# Nanobody substitutions at the interface with TM_1000

The target is the UPF0332 protein TM_1000 from Thermotoga maritima.

Target sequence: MNEKEKIIEYWRRRARECLDDAKLLLKNERLHSAVNRIYYALFYQVSALLLAKGLSFSKHSGVLAAFNREFVKTGKVNKELGKFYNRMFEHRKTGDYGELVEFEEENVKDWIRKAEGFLDAIEKLIEDLKRA

Starting nanobody, numbered sequentially along the chain: QVQLVESGGGMVQPGGSLRLSCAASGFYLFFFTMSWVRRAPGKGPEWVSVIYSLNGKISYADSVEGRFTISRDNAKNTLYLQMNSLKPEDTALYYCARMAYRSGRYYIDYWGQGTQVTVSS

Computed backbone of the complex, before any changes:
């Protein structure tokens, strides 16, 4: 396994671990922390996808822009998945700056359910790119 | 809890039409690959149609292509199968199924209870 493939596999593993962490944090009513982990689950999975295309970025906004440009705007990833990533990106930013933001438990549950589907869909696309 | 509840089955004459519905709860249907599977009397499961979450792409079994249309309604969290030009061979118990993708392949992780479609003269 070459170095790029090792990084891709690491990020895919981190994505699933982050989502598992989000579920645990939600169970313990740690909503801000859960939202953070949901975002990072998506971020790691998208970063793995971009690296499979030979792209990597130092900033979170670069990952967002490339994901939209390379996959969402081209129709390779549907708009609802793209909107979800965008929304979680904004929620992470708001939480990171120490704002007094209250998340509702029902919304965090919903976001975890969406993230499950998101990770599966992107994993399929990563596998398709590996076979090409 | 994940639930899939099919409805809309019944008896119909050859050449007729039916619309099956699958109400999903416990997950957001639009974020998952969804499929219809049928089981004719005395036969094993047969894949009918799939709609992929990734890009909304749709595939049909050869036996139903051009006659059946899979669709989904995001607001109602419901999957549909419009069945036109029905034939006696379409008689089966029709299941809505949620697909997961792991280790390079799709598999069904949740099934509905099924709805019976009977096509006879």
């Amino acid at each position: 396994m070459n170095e790029k493939e090792k990084i891709i596999e690491y990020w895919r593993r981190r994505a699933r671990e982050c989502l598992d962490d989000a579920k645990l944090l939600l169970k313990n009513e740690r909503l801000h922390s859960a939202v953070n982990r949901i975002y990072y689950a998506l971020f790691y999975q998208v970063s793995a996808l971009l690296l499979a295309k030979g792209l990597s970025f130092s900033k979170h906004s670069g990952v967002l822009a490339a994901f939209n440009r390379e996959f969402v705007k081209t129709g390779k990833v549907n708009k609802e998945l793209g909107k979800f990533y965008n929304r979680m990106f904004e929620h992470r930013k708001t939480g990171d700056y120490g704002e007094l933001v209250e998340f509702e438990e029902e919304n965090v549950k919903d976001w975890i359910r969406k993230a499950e589907g998101f990770l599966d869909a992107i994993e399929k696309l990563i596998e398709d790119l590996k076979r090409a | 809890q994940v639930q899939l509840v099919e409805s809309g089955g019944g008896m119909v004459q050859p050449g007729g039409s039916l619309r099956l519905s699958c109400a999903a709860s416990g997950f957001y249907l639009f974020f998952f690959t969804m499929s219809w599977v049928r089981r004719a009397p005395g036969k094993g499961p047969e894949w009918v149609s799939v709609i992929y979450s990734l890009n909304g792409k749709i595939s049909y079994a050869d036996s139903v292509e051009g006659r059946f249309t899979i669709s989904r309604d995001n607001a109602k969290n419901t999957l549909y199968l419009q069945m036109n030009s029905l034939k006696p061979e379409d008689t089966a118990l029709y299941y809505c199924a949620r697909m997961a993708y792991r280790s390079g392949r799709y598999y069904i992780d949740y099934w509905g209870q099924g709805t019976q479609v009977t096509v006879s003269s």

All structures and outcomes here come from computation, with none measured by experiment.

## CDR1 and CDR3 against the target's helices

S103, in the binder's CDR3, only grazes target E123. What does S103G do to binding?

Prediction: It slightly strengthens binding. Glycine also just brushes E123, and binder F30 stops resting against target E80, so the contacts do not explain the gain. This variant becomes the template, the best design so far, on which the next substitution is made.

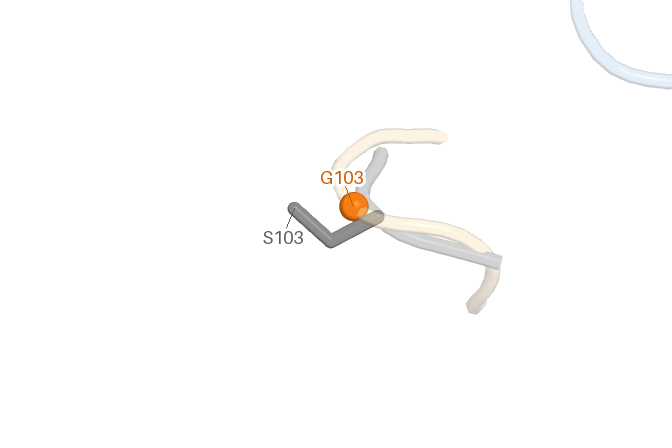
S103G, with no target residue near enough to draw; close-ups show the old side chain in gray, the new one in orange and target residues in blue. These views use one predicted model apiece and draw its polar contacts as dashes; the discussion ignores those that don't recur across predictions.

In CDR1, binder Y28 lies against target D110 and K114 and hydrogen-bonds to D110. How does Y28N compare with the template?

Prediction: The variant is a better predicted binder, and Y28N is kept. Asparagine retains only the K114 contact. A small polar side chain may fit this charged patch more easily than a bulky ring, even at the cost of a hydrogen bond.

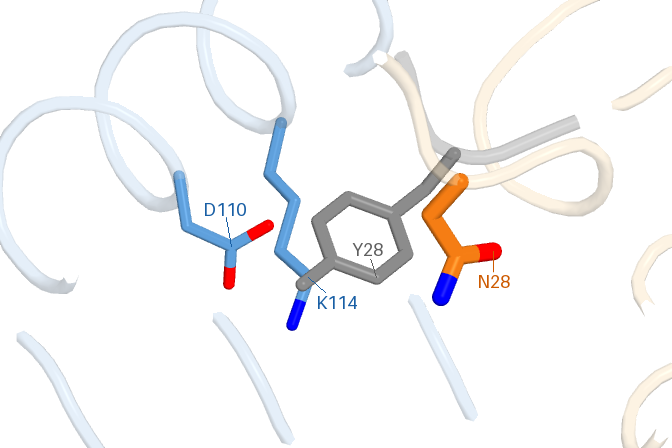
Y28N beside target D110 and K114.

Binder Y106, in CDR3, rests against K124 on a target helix. What follows from Y106E?

Prediction: Binding is expected to weaken, so Y106 stays. Glutamate finds no stable partner, despite the lysine's opposite charge. Binder R102 gains a salt bridge to target D120 and binder G103 a backbone hydrogen bond to target E123, but binder F32 loses contact with target R113 and binder Y101 loses its backbone bond to D120. The ring probably offers the lysine's hydrocarbon stem a surface that glutamate cannot.

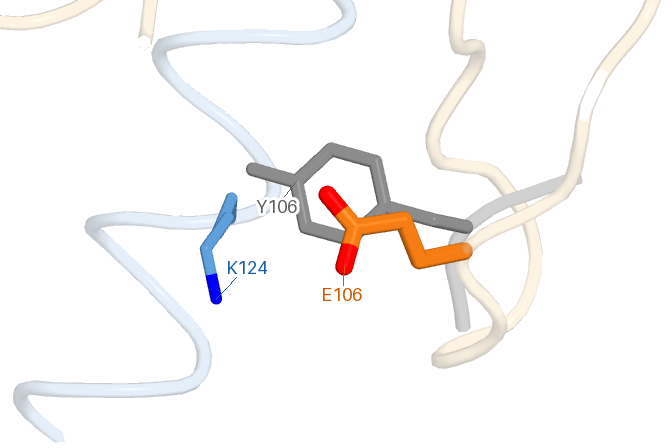
Y106E beside target K124.

## Side chains across the three CDRs

In CDR2, binder L54 nestles against target V77, A121 and L125, while its backbone hydrogen-bonds to that of target N78. Does L54V change binding?

Prediction: Modelled binding is about the same, and the template keeps leucine. Valine preserves these contacts and adds a backbone hydrogen bond to N78, while binder F32 loses touch with target R113. The shorter hydrophobic side chain appears sufficient for this patch.

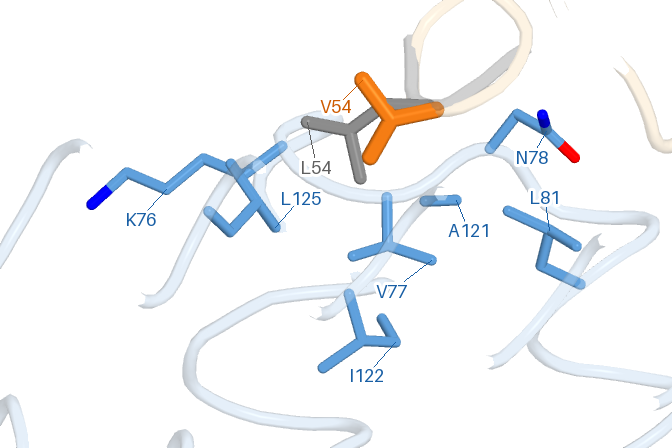
L54V among target residues including V77, N78, A121 and L125.

Binder G103 makes only glancing contact with target E123. How does G103Y fare?

Prediction: It is an equivalent predicted binder, so glycine remains. Tyrosine hardly engages E123 either, suggesting that this CDR3 side chain has little to hold. Elsewhere, binder N74 gains a hydrogen bond to target E80, and binder Y101 loses contact with target E127.

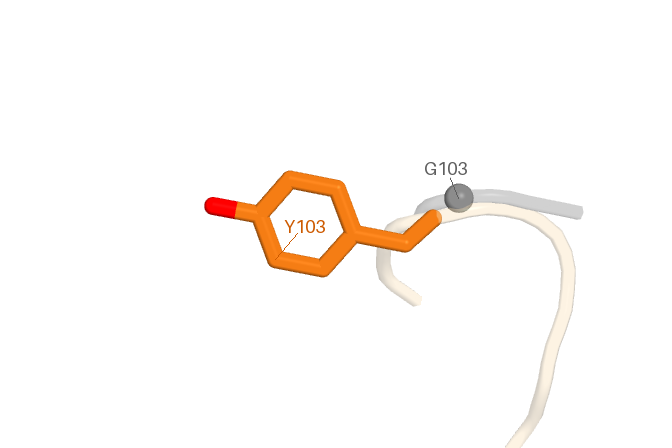
G103Y, with no target residue close enough to be shown.

Binder Y101, in CDR3, lies along target E123, K124 and E127 and makes a backbone hydrogen bond to target D120. What is the effect of Y101F?

Prediction: Computed binding hardly changes, and tyrosine stays. Phenylalanine makes the same contacts, so the hydroxyl seems dispensable. Binder R102 gains a salt bridge to D120, while binder S53 loses its backbone hydrogen bond to target N78.

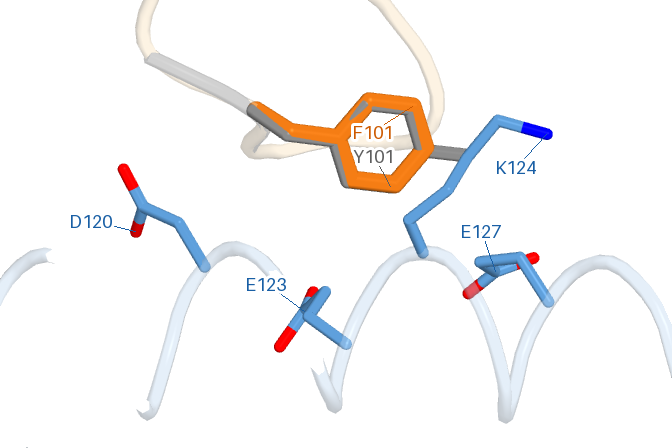
Y101F with target D120, E123, K124 and E127.

Binder F30, in CDR1, just brushes N78 in a target loop. What happens with F30V?

Prediction: The substitution is predicted to strengthen binding slightly and joins the template. Valine settles against target E80 on the adjoining helix. Its compact side chain may sit more comfortably where the ring finds little to touch.

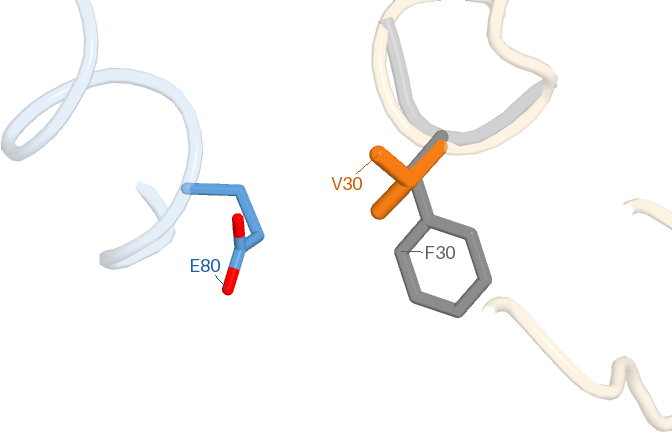
F30V beside target E80.

## CDR2 and the target loop around N78

Binder L54 still touches target V77, A121 and L125 and pairs its backbone with that of target N78. How does L54Q compare?

Prediction: This is a slightly better predicted binder and becomes the template. Glutamine keeps the backbone bond and the A121 and L125 contacts, exchanging V77 for target K124. Its polar tip may suit the lysine's surroundings, though any such advantage is small.

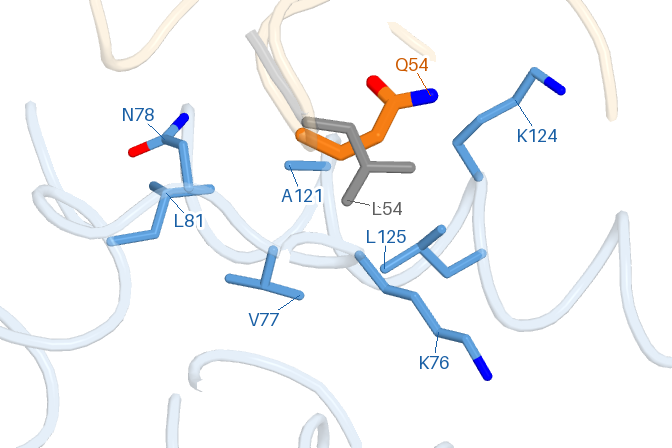
L54Q among target residues including V77, N78, A121, K124 and L125.

The neighbouring binder residue, N55, skims G75, K76 and N78 in the target loop. What does N55W do?

Prediction: It is predicted to weaken binding greatly, and asparagine stays. Tryptophan presses against target K76 and L125. Hydrogen bonds appear from the backbone of binder V30 to N78 and from binder Q54 to the backbone of target A121, while binder Y101 no longer packs against target D120. The large ring may crowd the loop and shift the binder, outweighing the added contacts.

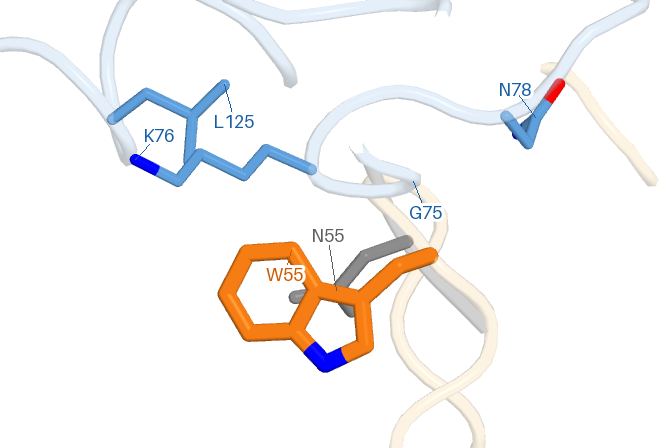
N55W with target G75, K76, N78 and L125.

Binder Q54 meets target A121, K124 and L125 and bonds backbone to backbone with target N78. Where does Q54V stand against the template?

Prediction: The two are about level in predicted binding, so glutamine is retained. Valine touches target V77 in place of K124 and preserves the rest. Since valine also matches leucine, the differences among these three residues look marginal.

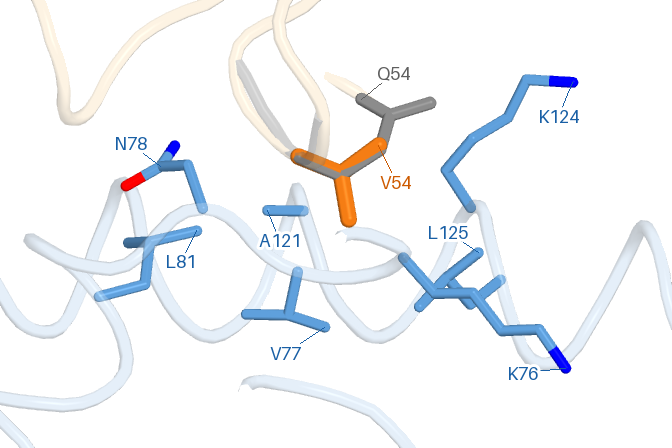
Q54V with target residues including V77, N78, A121, K124 and L125.

## The charged helical surface

Binder G26, in CDR1, hydrogen-bonds through its backbone to target R113. What comes of G26W?

Prediction: Modelled binding is essentially unchanged, and the template keeps glycine. Tryptophan makes the same backbone bond and adds no contact, so its ring probably goes unused. Binder R102 is no longer close to the like charge of target R16, with no evident net benefit.

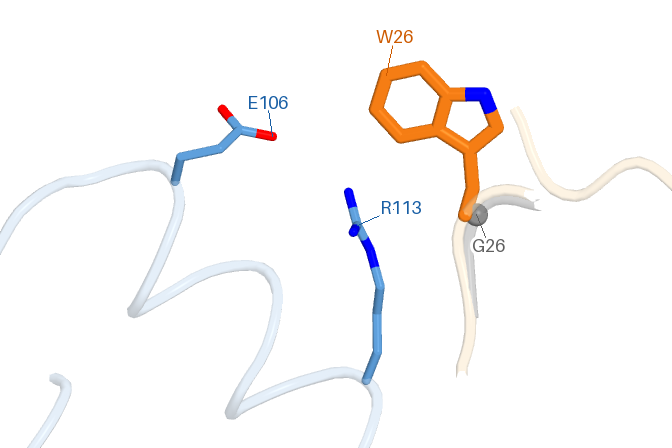
G26W with target E106 and R113.

Binder A100, in CDR3, lightly touches target D120. How does A100R affect binding?

Prediction: It is predicted to strengthen binding and is carried forward. Arginine lies against target E116 and D120 and forms salt bridges with both. These acidic residues sit one helical turn apart, within the span of a long, positive side chain. Their attraction likely outweighs repulsion from target R16 nearby.

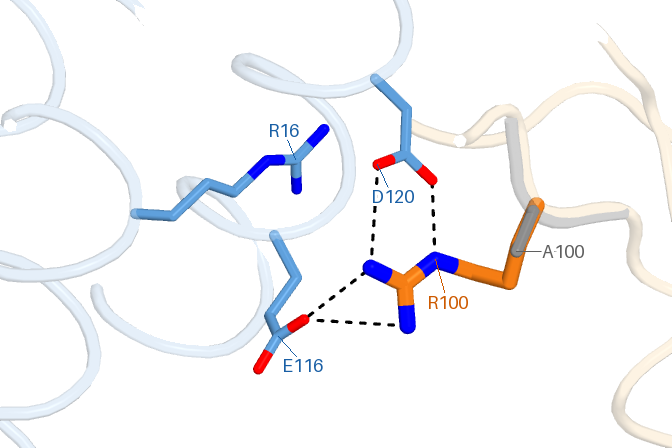
A100R with target R16, E116 and D120.

## CDR2 between loop and helix

In this template, binder N55 rests against target K76. What results from N55Y?

Prediction: The variant is a poorer predicted binder and is set aside. Tyrosine touches K76 and target L125, and backbone hydrogen bonds form from binder Q54 to target V77 and from binder Y101 to target R16. However, binder R100 loses its salt bridge to target E116 and its packing against target D120. As with tryptophan, a ring here seems to disturb how CDR3 sits.

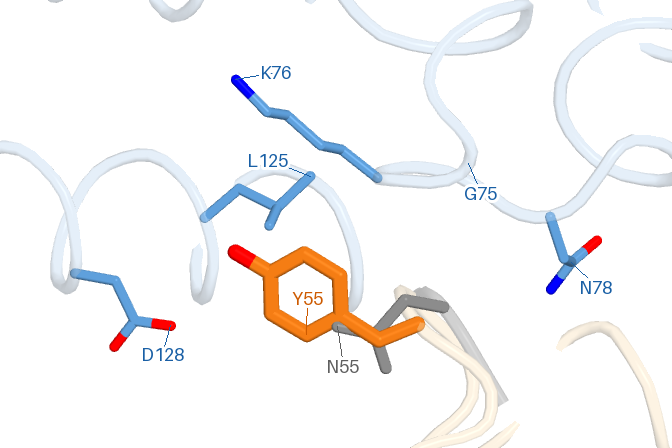
N55Y with target G75, K76, N78, L125 and D128.

With R100 in the binder, Q54 still contacts target A121, K124 and L125 and the backbone of target N78. What does Q54V do in this setting?

Prediction: Computed binding again holds steady, and glutamine stays. Valine trades K124 for target V77 and keeps the backbone bond, suggesting that the two arrangements are nearly interchangeable.

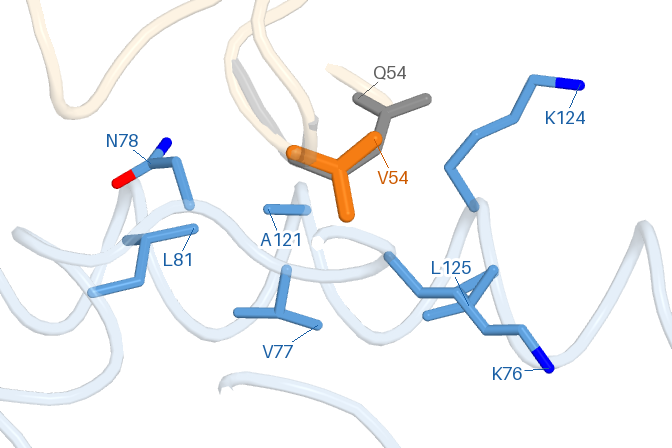
Q54V among target residues including V77, N78, A121, K124 and L125.

Binder Q54 reaches from its backbone bond with target N78 across to target A121, K124 and L125. How does Q54S fare?

Prediction: It is a comparable predicted binder, and the template is unchanged. Serine gives up K124 but retains A121, L125 and the bond to N78. Every residue tried here keeps that bond, which may matter more than side-chain size or polarity.

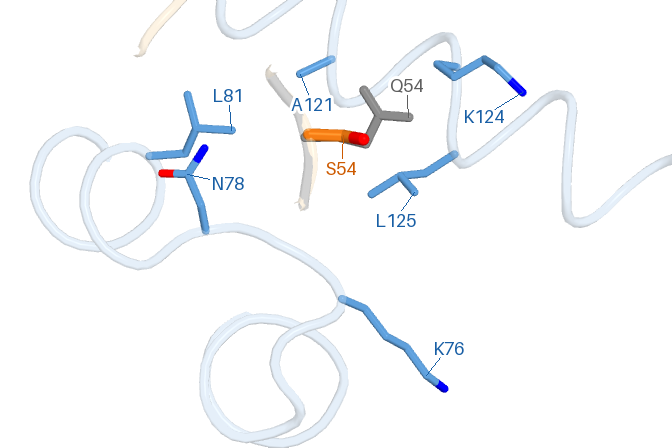
Q54S with target residues including N78, A121, K124 and L125.

Binder S53 makes a backbone hydrogen bond to target N78. What is the effect of S53Q?

Prediction: Binding is expected to weaken slightly, so serine remains. Glutamine keeps that bond, adds one to the backbone of target G117 and lies against target D120 and A121. Binder Q54 also gains a hydrogen bond to the A121 backbone. These added contacts do not explain the decline, though confining a long polar side chain may carry a cost.

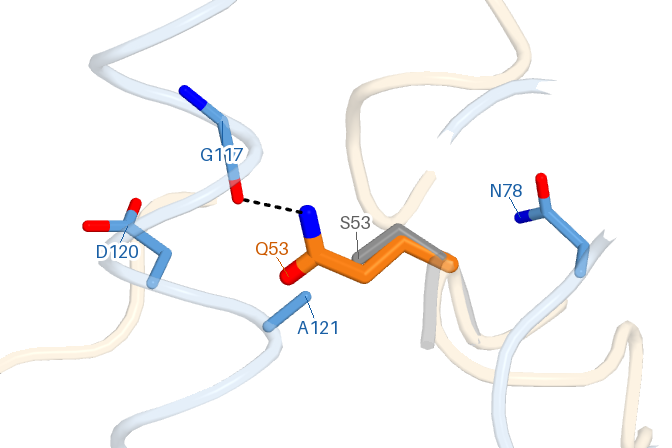
S53Q with target N78, G117, D120 and A121.

## The whole interface

The best design combines Y28N, F30V, L54Q, A100R and S103G. It is a far better predicted binder than the start, and its interface is modelled with confidence.

Final sequence: QVQLVESGGGMVQPGGSLRLSCAASGFNLVFFTMSWVRRAPGKGPEWVSVIYSQNGKISYADSVEGRFTISRDNAKNTLYLQMNSLKPEDTALYYCARMRYRGGRYYIDYWGQGTQVTVSS

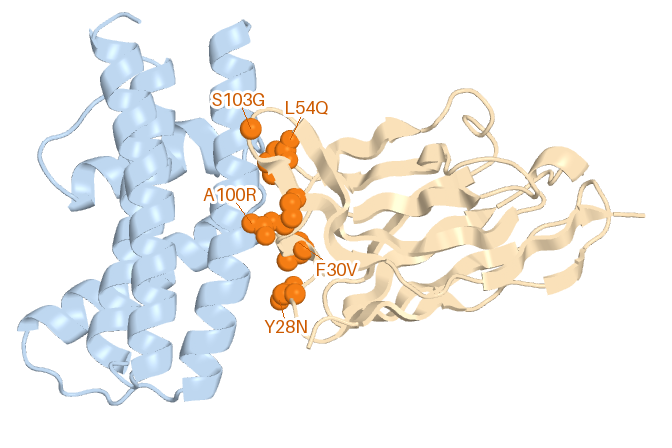
The final complex, with the target in pale blue, the binder in pale orange and side chains that differ from the start as orange spheres.

In the binder's CDR3, the predictions favor arginine at 100, bridging target E116 and D120. They also favor keeping aromatic rings along that helix: tyrosine or phenylalanine at 101 against target E123, K124 and E127, and tyrosine at 106 against K124. Glycine at 103 has a slight edge over serine, and tyrosine does about as well as glycine.

In CDR1, the predictions prefer asparagine at 28 and, slightly, valine at 30 to the starting aromatics. Binder F31 covers target L81, F84 and K114, and binder F32 meets target E116 and G117, although no variant tests either. Binder position 26 holds target R113 through its backbone and gains nothing from tryptophan.

In CDR2, binder positions 53 and 54 hold target N78 through backbone hydrogen bonds. Serine is mildly preferred to glutamine at 53, whereas 54 accepts glutamine, valine, serine or leucine with little difference. Above all, the predictions favor avoiding large aromatics in place of binder N55 and glutamate in place of binder Y106.